Designing a nanobody against a bacterial DUF6129 protein

The target is a bacterial DUF6129 domain-containing protein, possibly just one domain of it. Its binding site combines a helix, several strands, a leucine-rich loop and an acidic patch. All structures and binding outcomes here were computed, and none was measured.

Target sequence: MITTNQVNAIAAEIEALGVDESTISVLRQQYQSIHFTYCMDDDLPNNTPVIEHKDFNLYLVDGREHCLCLTNDYEAATGIVVAEVIAD

Starting nanobody: EVQLQASGGGLVQPGGSLRLSCAASGITVSDAIVSWYRQAPGKQREVVATILGSEPLHYQDSVEGRFTISRDMAKNTVYLQMNSLKPEDTAVYFCNANSFYGGPGRYWGQGTQVTVSS

Predicted starting complex, target first:
């Protein structure tokens, strides 16, 4: 279970720290109950993020019970993908 | 340490088939976002297909219906089955992984050359 307050706080922190590998390490330390990874947003076209930003999108992942799949259900979510957006 | 080993490239005639393999160590492919990218000479690297867990998430429009991304958990390997190959598919193909449970970086395999030529 991930909350909307957590997602908003995480987005604000990524804005402050930047979208890179060191930011993922920081988030993993701060939110030990949430699984984080990073990719390029181009890896995930045609998927609906829960946070849209000019420099990144956030996607929720359900990793419960033999599943690893994108979700928009906050109660099912166990992970977050930080997807870097490269404009232009 | 994470390593990705891409293989399976070669020279093939138009209409032919190849299967690329991306064997992983140091991470589990079912716990990662894994993508195949390709880069033709003088062009930018572009995403071809993406898989999360067992589910394909994306295929580039130009390959949809011809390429299939899949995984084998026992071998910790992601495949790209390429059918109905065309000369425009000629490129170096790379696999990339982003793990939820490993280190935070993107991991790239070495490329494998695919050449489609009559």
């Amino acid at each position: 279970m991930i909350t909307t307050n957590q997602v908003n706080a995480i987005a604000a922190e990524i804005e402050a720290l930047g979208v890179d590998e060191s930011t993922i390490s920081v988030l993993r330390q701060q939110y030990q109950s949430i699984h984080f990874t990073y990719c390029m947003d181009d890896d995930l076209p045609n998927n609906t993020p829960v946070i849209e930003h000019k420099d990144f999108n956030l996607y929720l992942v359900d990793g419960r019970e033999h599943c690893l799949c994108l979700t928009n259900d906050y109660e099912a979510a166990t992970g977050i993908v930080v997807a870097e957006v490269i404009a232009d | 340490e994470v390593q990705l080993q891409a293989s399976g490239g070669g020279l093939v005639q138009p209409g032919g088939s190849l299967r690329l393999s991306c064997a992983a160590s140091g991470i589990t492919v079912s716990d990662a976002i894994v993508s195949w990218y390709r880069q033709a000479p003088g062009k930018q690297r572009e995403v071809v297909a993406t898989i999360l867990g067992s589910e394909p998430l994306h295929y580039q429009d130009s390959v949809e219906g011809r390429f299939t991304i899949s995984r084998d958990m026992a071998k910790n390997t992601v495949y790209l089955q390429m059918n109905s190959l065309k000369p425009e598919d000629t490129a170096v193909y790379f696999c990339n992984a982003n793990s939820f449970y490993g280190g935070p970086g993107r991991y790239w395999g070495q490329g494998t050359q695919v050449t489609v030529s009559s």

Numbering is sequential along each chain. Mutations are always in the binder, and the residues they contact are the target's. Each variant was built on the working design, meaning the best one so far, and compared with it.

The first variant combined Y101Q, G103T and P104Y in CDR3. Y101 had rested against target H35, G103 had grazed R28, and P104 had packed on I24. With these mutations, predicted association seemed to deteriorate. Q101 found no steady partner, T103 brushed E21, and Y104 lay against D20 and E21. The pose shifted, pulling binder L52 off target C69 and L70, though no single mutation could be blamed.

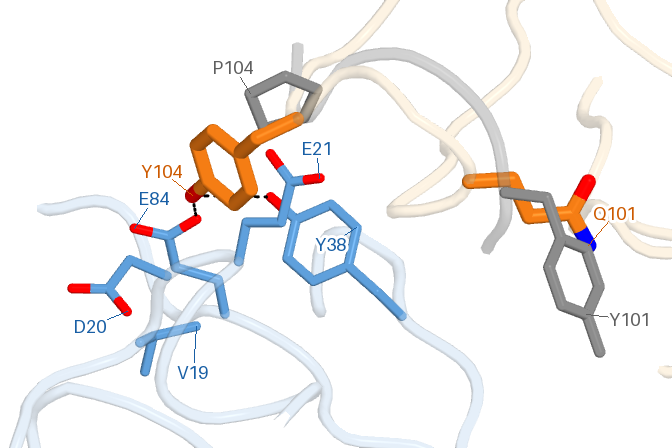
P104Y and Y101Q near target D20, E21 and Y38, with old side chains gray, new ones orange and target residues blue. The close-ups each come from a single predicted structure, whose polar contacts are dashed; the description keeps to bonds found in a majority of the models.

Next came S99D and Y101T, also in CDR3. S99 had made backbone hydrogen bonds to target R28 and T37, while Y101 had touched H35. Modelled binding deteriorated versus the working design. D99 kept no steady contact, T101 only skimmed E21, and the pose moved. Losing those hydrogen bonds probably hurt.

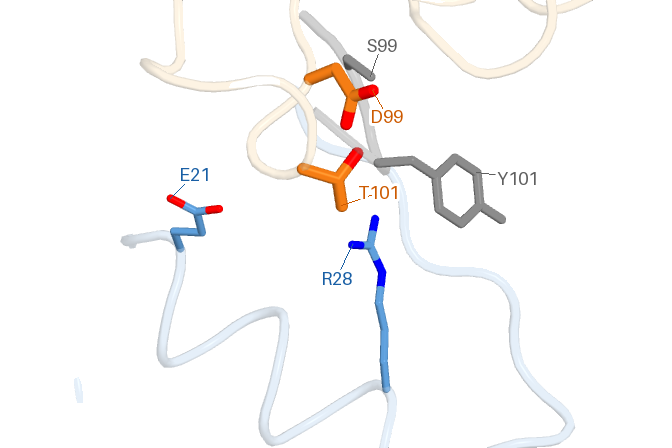
S99D and Y101T near target E21 and R28.

F100D replaced the CDR3 ring that packed on target H35, F36, T37, V61, L68 and V81. Its predicted affinity was lower. D100 formed a salt bridge with R28 in a shifted pose, apparently a poor trade for filling a largely hydrophobic pocket.

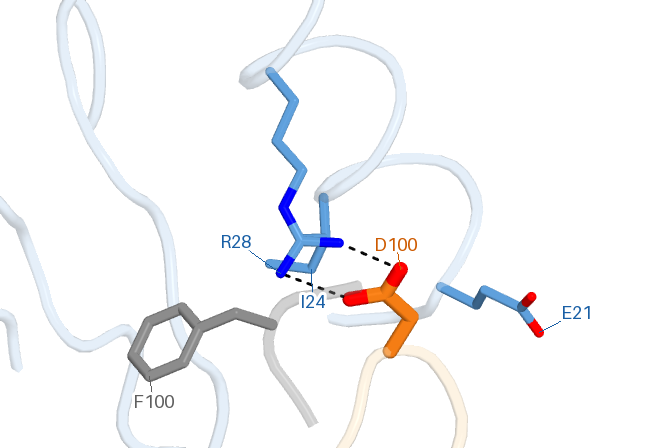
F100D near target E21, I24 and R28.

Y101T was then tried alone, removing the ring that lay on target H35. Under this mutation, computed binding was better, and it became the working design. T101 only grazed R28, so the contacts did not explain the gain. The result did point to S99D as the trouble in the earlier pair.

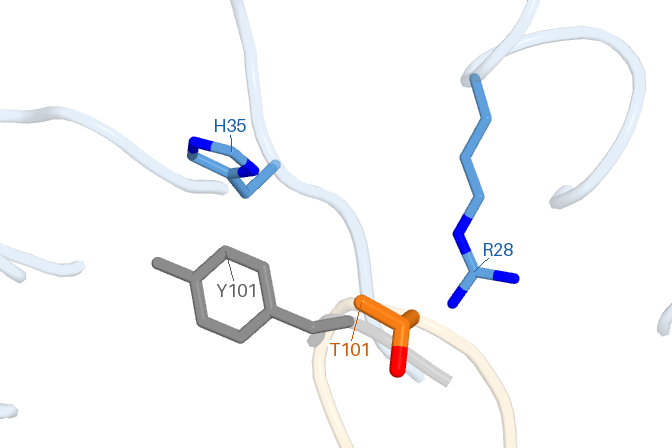
Y101T near target R28 and H35.

S35V in CDR1 was paired with R106N in CDR3. S35 had hydrogen-bonded to target D43, and R106 had packed on Y38 and M40, with a salt bridge to E84. Association seemed to improve in the prediction, and both were carried forward. V35 packed on D43, and N106 kept only Y38. Two polar contacts were evidently dispensable, but the credit could not be divided.

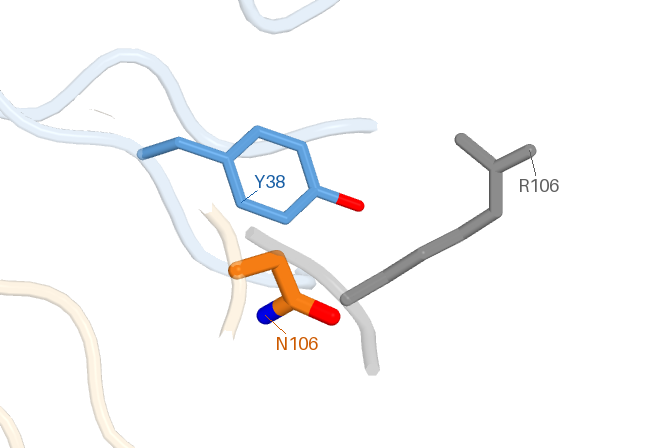
R106N beside target Y38.

H58K changed a CDR2 histidine that sat against target P45. Predicted binding held about steady, so the working design stayed unchanged. K58 hydrogen-bonded to the backbone of D42, while binder L57 took over the packing on P45, seemingly an even exchange.

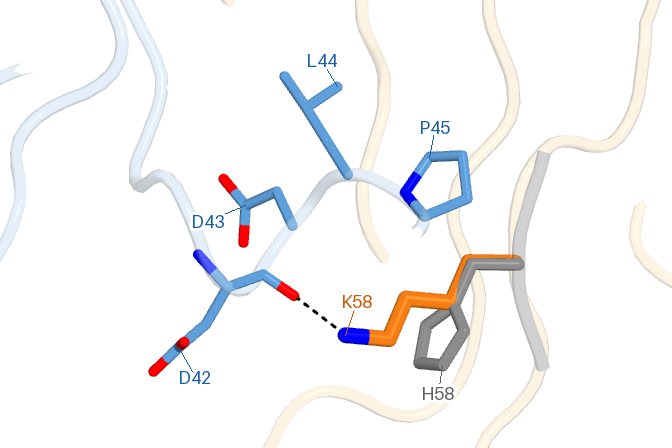
H58K near target D42, D43, L44 and P45.

I33S shortened the CDR1 side chain that packed on target C39 and V81. This variant's expected affinity was far lower, and no reliable complex emerged. A small polar serine presumably could not cover that nonpolar patch.

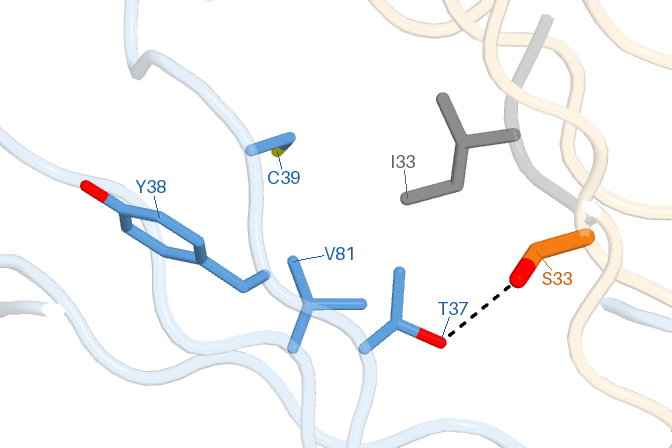
I33S near target T37, C39 and V81.

G103R added a long, charged side chain where glycine had just brushed target R28. Modelled binding was worse. R103 still hardly reached R28, although binder P104 now leaned on it. The loop may have needed glycine's flexibility, and a second positive charge there was unlikely to help.

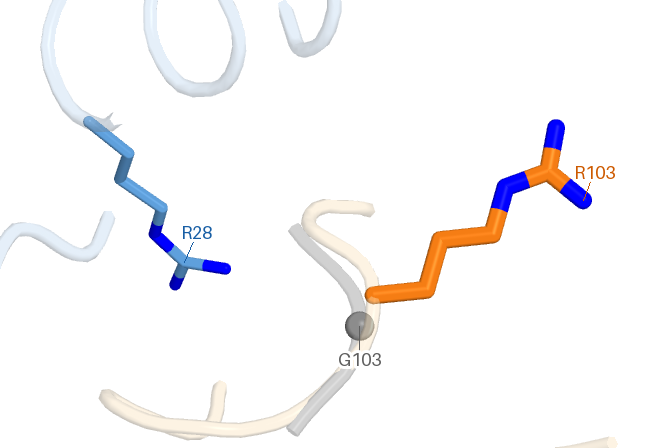
G103R beside target R28.

P104L replaced the proline lying on target E21 and I24. With leucine, predicted association seemed to hold, and proline was retained. L104 kept both contacts and added T37, but binder F100 lost F36 and binder N106 lost Y38, perhaps cancelling the gain.

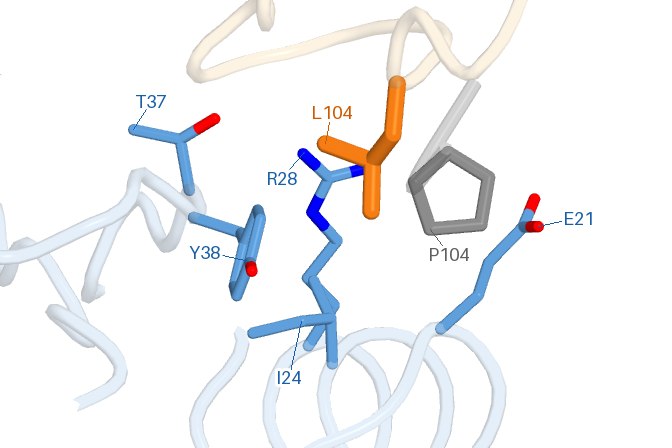
P104L near target E21, I24 and T37.

A32I, T50Y and F100L changed all three CDRs. A32 had grazed target L68, T50 had packed on D43 and hydrogen-bonded to its backbone, and F100 had filled its pocket. Computed binding deteriorated sharply, with no dependable pose. Crowding at 32 or 50, or an underfilled pocket at 100, could each have contributed.

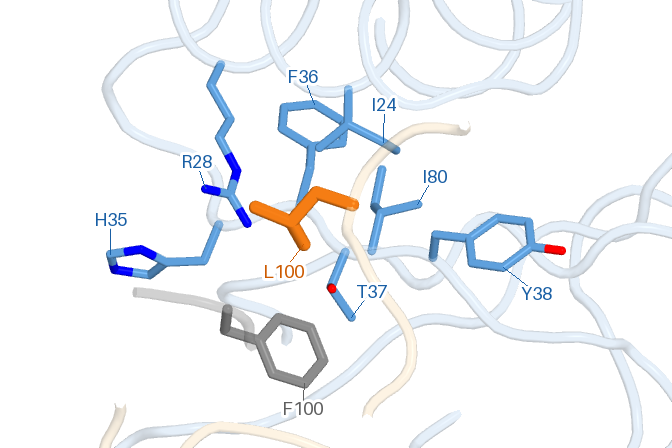
F100L, overlaid on the earlier pose, near target H35, F36 and T37.

I33S, L52P and F100L altered three hydrophobic contacts: I33 on target C39 and V81, CDR2's L52 on L68, C69 and L70, and F100 in its pocket. Predicted affinity was far lower, and the binding mode was uncertain. I33S had done as much alone, so this said little about the other two.

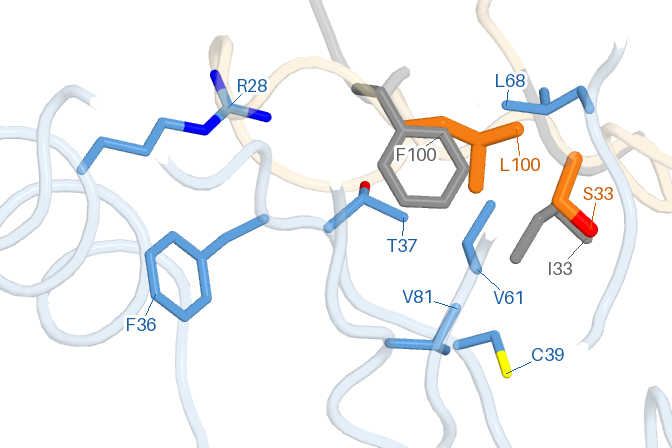
F100L and I33S, overlaid on the earlier pose, near target F36, C39 and V81.

V35S and N106R restored two starting residues, alongside P104Y. V35 had packed on target D43, P104 on E21 and I24, and N106 on Y38. Under this combination, modelled binding was much worse. S35 regained its hydrogen bond to D43, R106 formed a salt bridge there, and Y104 spread over D20, E21, I24 and Y38. However, binder V47 lost target D42. Undoing a favorable pair probably cost something, and the tyrosine may have added to it.

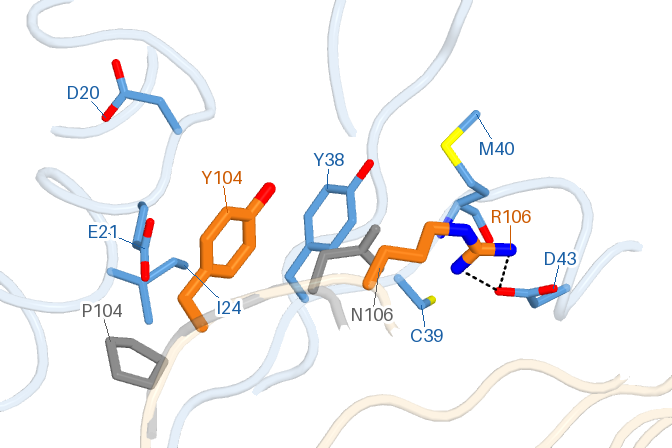
P104Y and N106R near target E21, I24, Y38 and D43.

S99R and F100R put arginines in place of the serine bonded to target R28 and T37 and the pocket-filling ring. Predicted association seemed to deteriorate severely, leaving no trustworthy pose. Two long cations likely suited neither the hydrophobic pocket nor the neighborhood of R28.

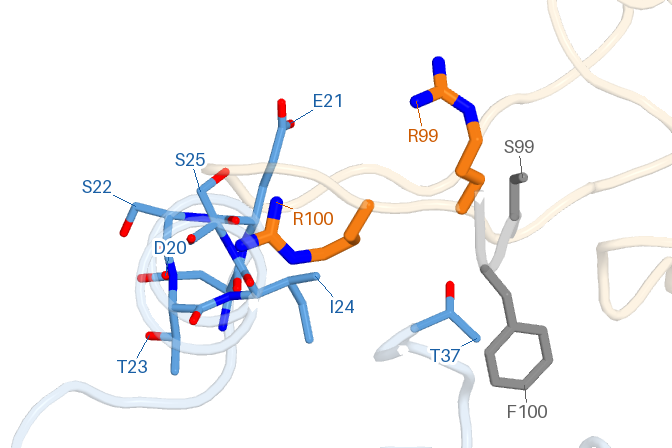
F100R and S99R, overlaid on the earlier pose, near target E21, I24 and T37.

T50I and G103V introduced branched hydrophobic side chains where T50 had hydrogen-bonded to the backbone of target D43 and G103 had skimmed R28. Expected binding fell far below the working design's, and the complex could not be placed with confidence. The missing hydroxyl, a stiffer CDR3, or both may have been responsible.

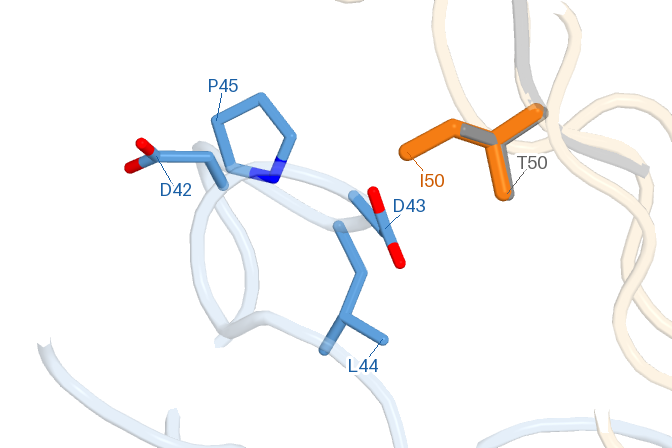
T50I, overlaid on the earlier pose, near target D42, D43 and L44.

I33T, S99G and G103P came together. I33 had covered target C39 and V81, S99 had bonded to R28 and T37, and G103 had brushed R28. This variant's computed affinity was much lower. T33 hydrogen-bonded to T37 instead, G99 kept only R28, and P103 had no steady contact. The pose shifted, and binder V35, Y37 and V47 lost contacts with target D42 and D43. Weaker packing at 33 and a reshaped loop were both plausible causes.

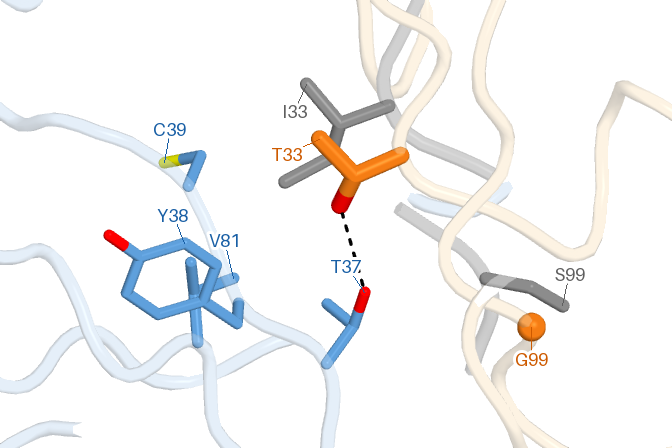
I33T and S99G near target T37, C39 and V81.

V35R put a positive charge where valine packed on target D43. Predicted binding was far worse. R35 did make a salt bridge with D43, but binder T50 lost its hydrogen bond to that residue's backbone, and binder V47 came off D42. Arginine was probably too big for the space, despite its complementary charge.

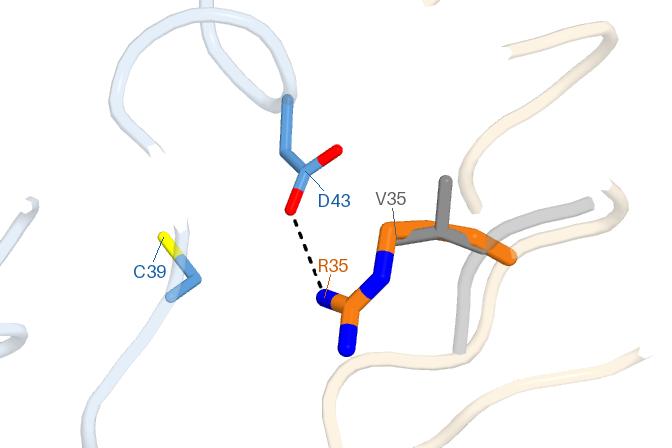
V35R near target C39 and D43.

L57V in CDR2 was combined with N98G and S99T in CDR3. L57 had lightly touched target L44 and L70, N98 had packed on T37 and Y38 and bonded to the Y38 backbone, and S99 had bonded to R28 and T37. Modelled association seemed to deteriorate greatly, with no convincing pose. Disrupting the hydrogen bonds along that target strand was a likely, though unisolated, cause.

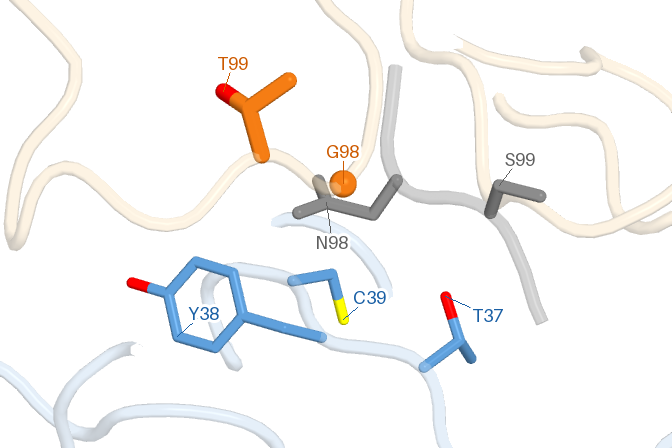
N98G and S99T near target T37, Y38 and C39.

S30G and A32S in CDR1 were tried with H58K. S30 and A32 had both grazed target L68, and H58 had rested on P45. Predicted binding improved over the working design, and all three were kept. G30 and S32 still only brushed L68, K58 hydrogen-bonded to the backbones of D42 and L44, and binder L57 packed on P45. Since H58K alone had been neutral, the CDR1 mutations probably contributed, though their contacts did not show how.

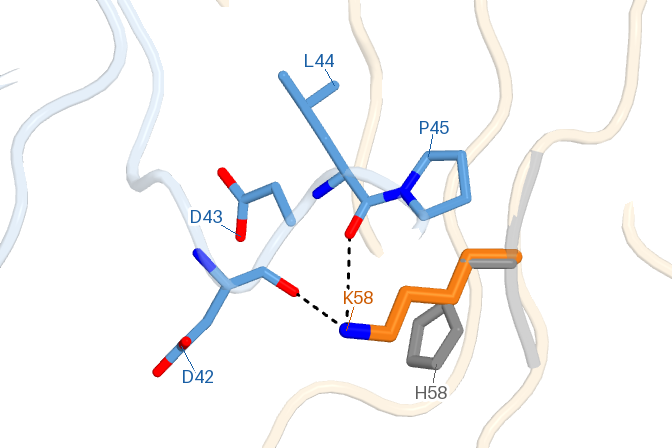
H58K near target D42, L44 and P45.

S99F placed a large ring on the residue whose backbone bonded to target R28 and T37. Its expected affinity was far lower. F99 held no steady contact, binder P104 left target I24, and binder V47 left D42. The ring probably kept the loop's backbone from approaching closely enough.

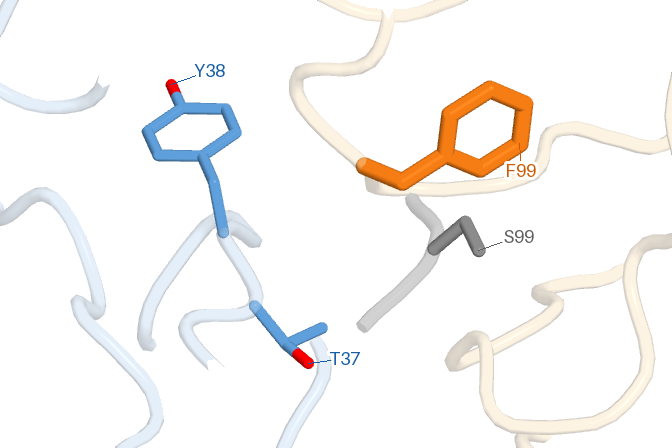
S99F near target T37 and Y38.

The best design overall carried S30G, A32S, S35V, H58K, Y101T and R106N. It was predicted to bind far better than the start, with a confidently modelled interface.

Final sequence: EVQLQASGGGLVQPGGSLRLSCAASGITVGDSIVVWYRQAPGKQREVVATILGSEPLKYQDSVEGRFTISRDMAKNTVYLQMNSLKPEDTAVYFCNANSFTGGPGNYWGQGTQVTVSS

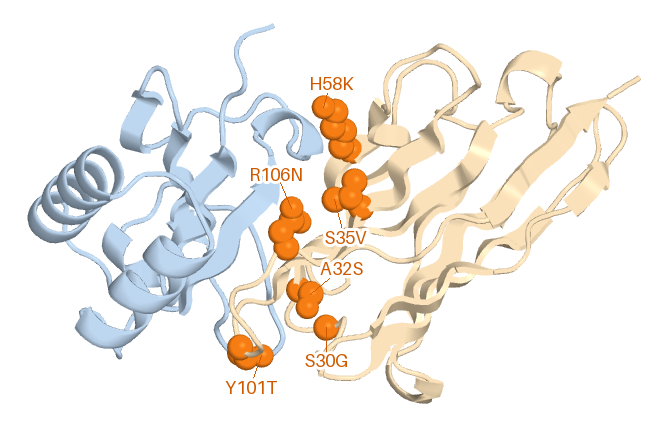
The final complex, with the target pale blue, the binder pale orange and the mutated side chains as orange spheres.

The predictions favored a hydrophobic core in the binder, with F100 in the pocket around target F36, V61, L68 and V81, and I33 on target C39 and V81. Binder L52 covered target L68 to L70, though it was never tested alone. Beside that core, they favored serine at 99, whose backbone bonded to target R28 and T37, with N98 along target Y38 and glycine at 103. Threonine beat tyrosine at 101, and 104 accepted proline or leucine.

At target D42 and D43, the favored arrangement was a compact V35, with binder V47 packing and binder Y37, T50 and K58 supplying hydrogen bonds. The predictions argued against polar replacements at 33 or 100, bulk at 35, 99 or 103, and salt bridges gained at the expense of a close fit.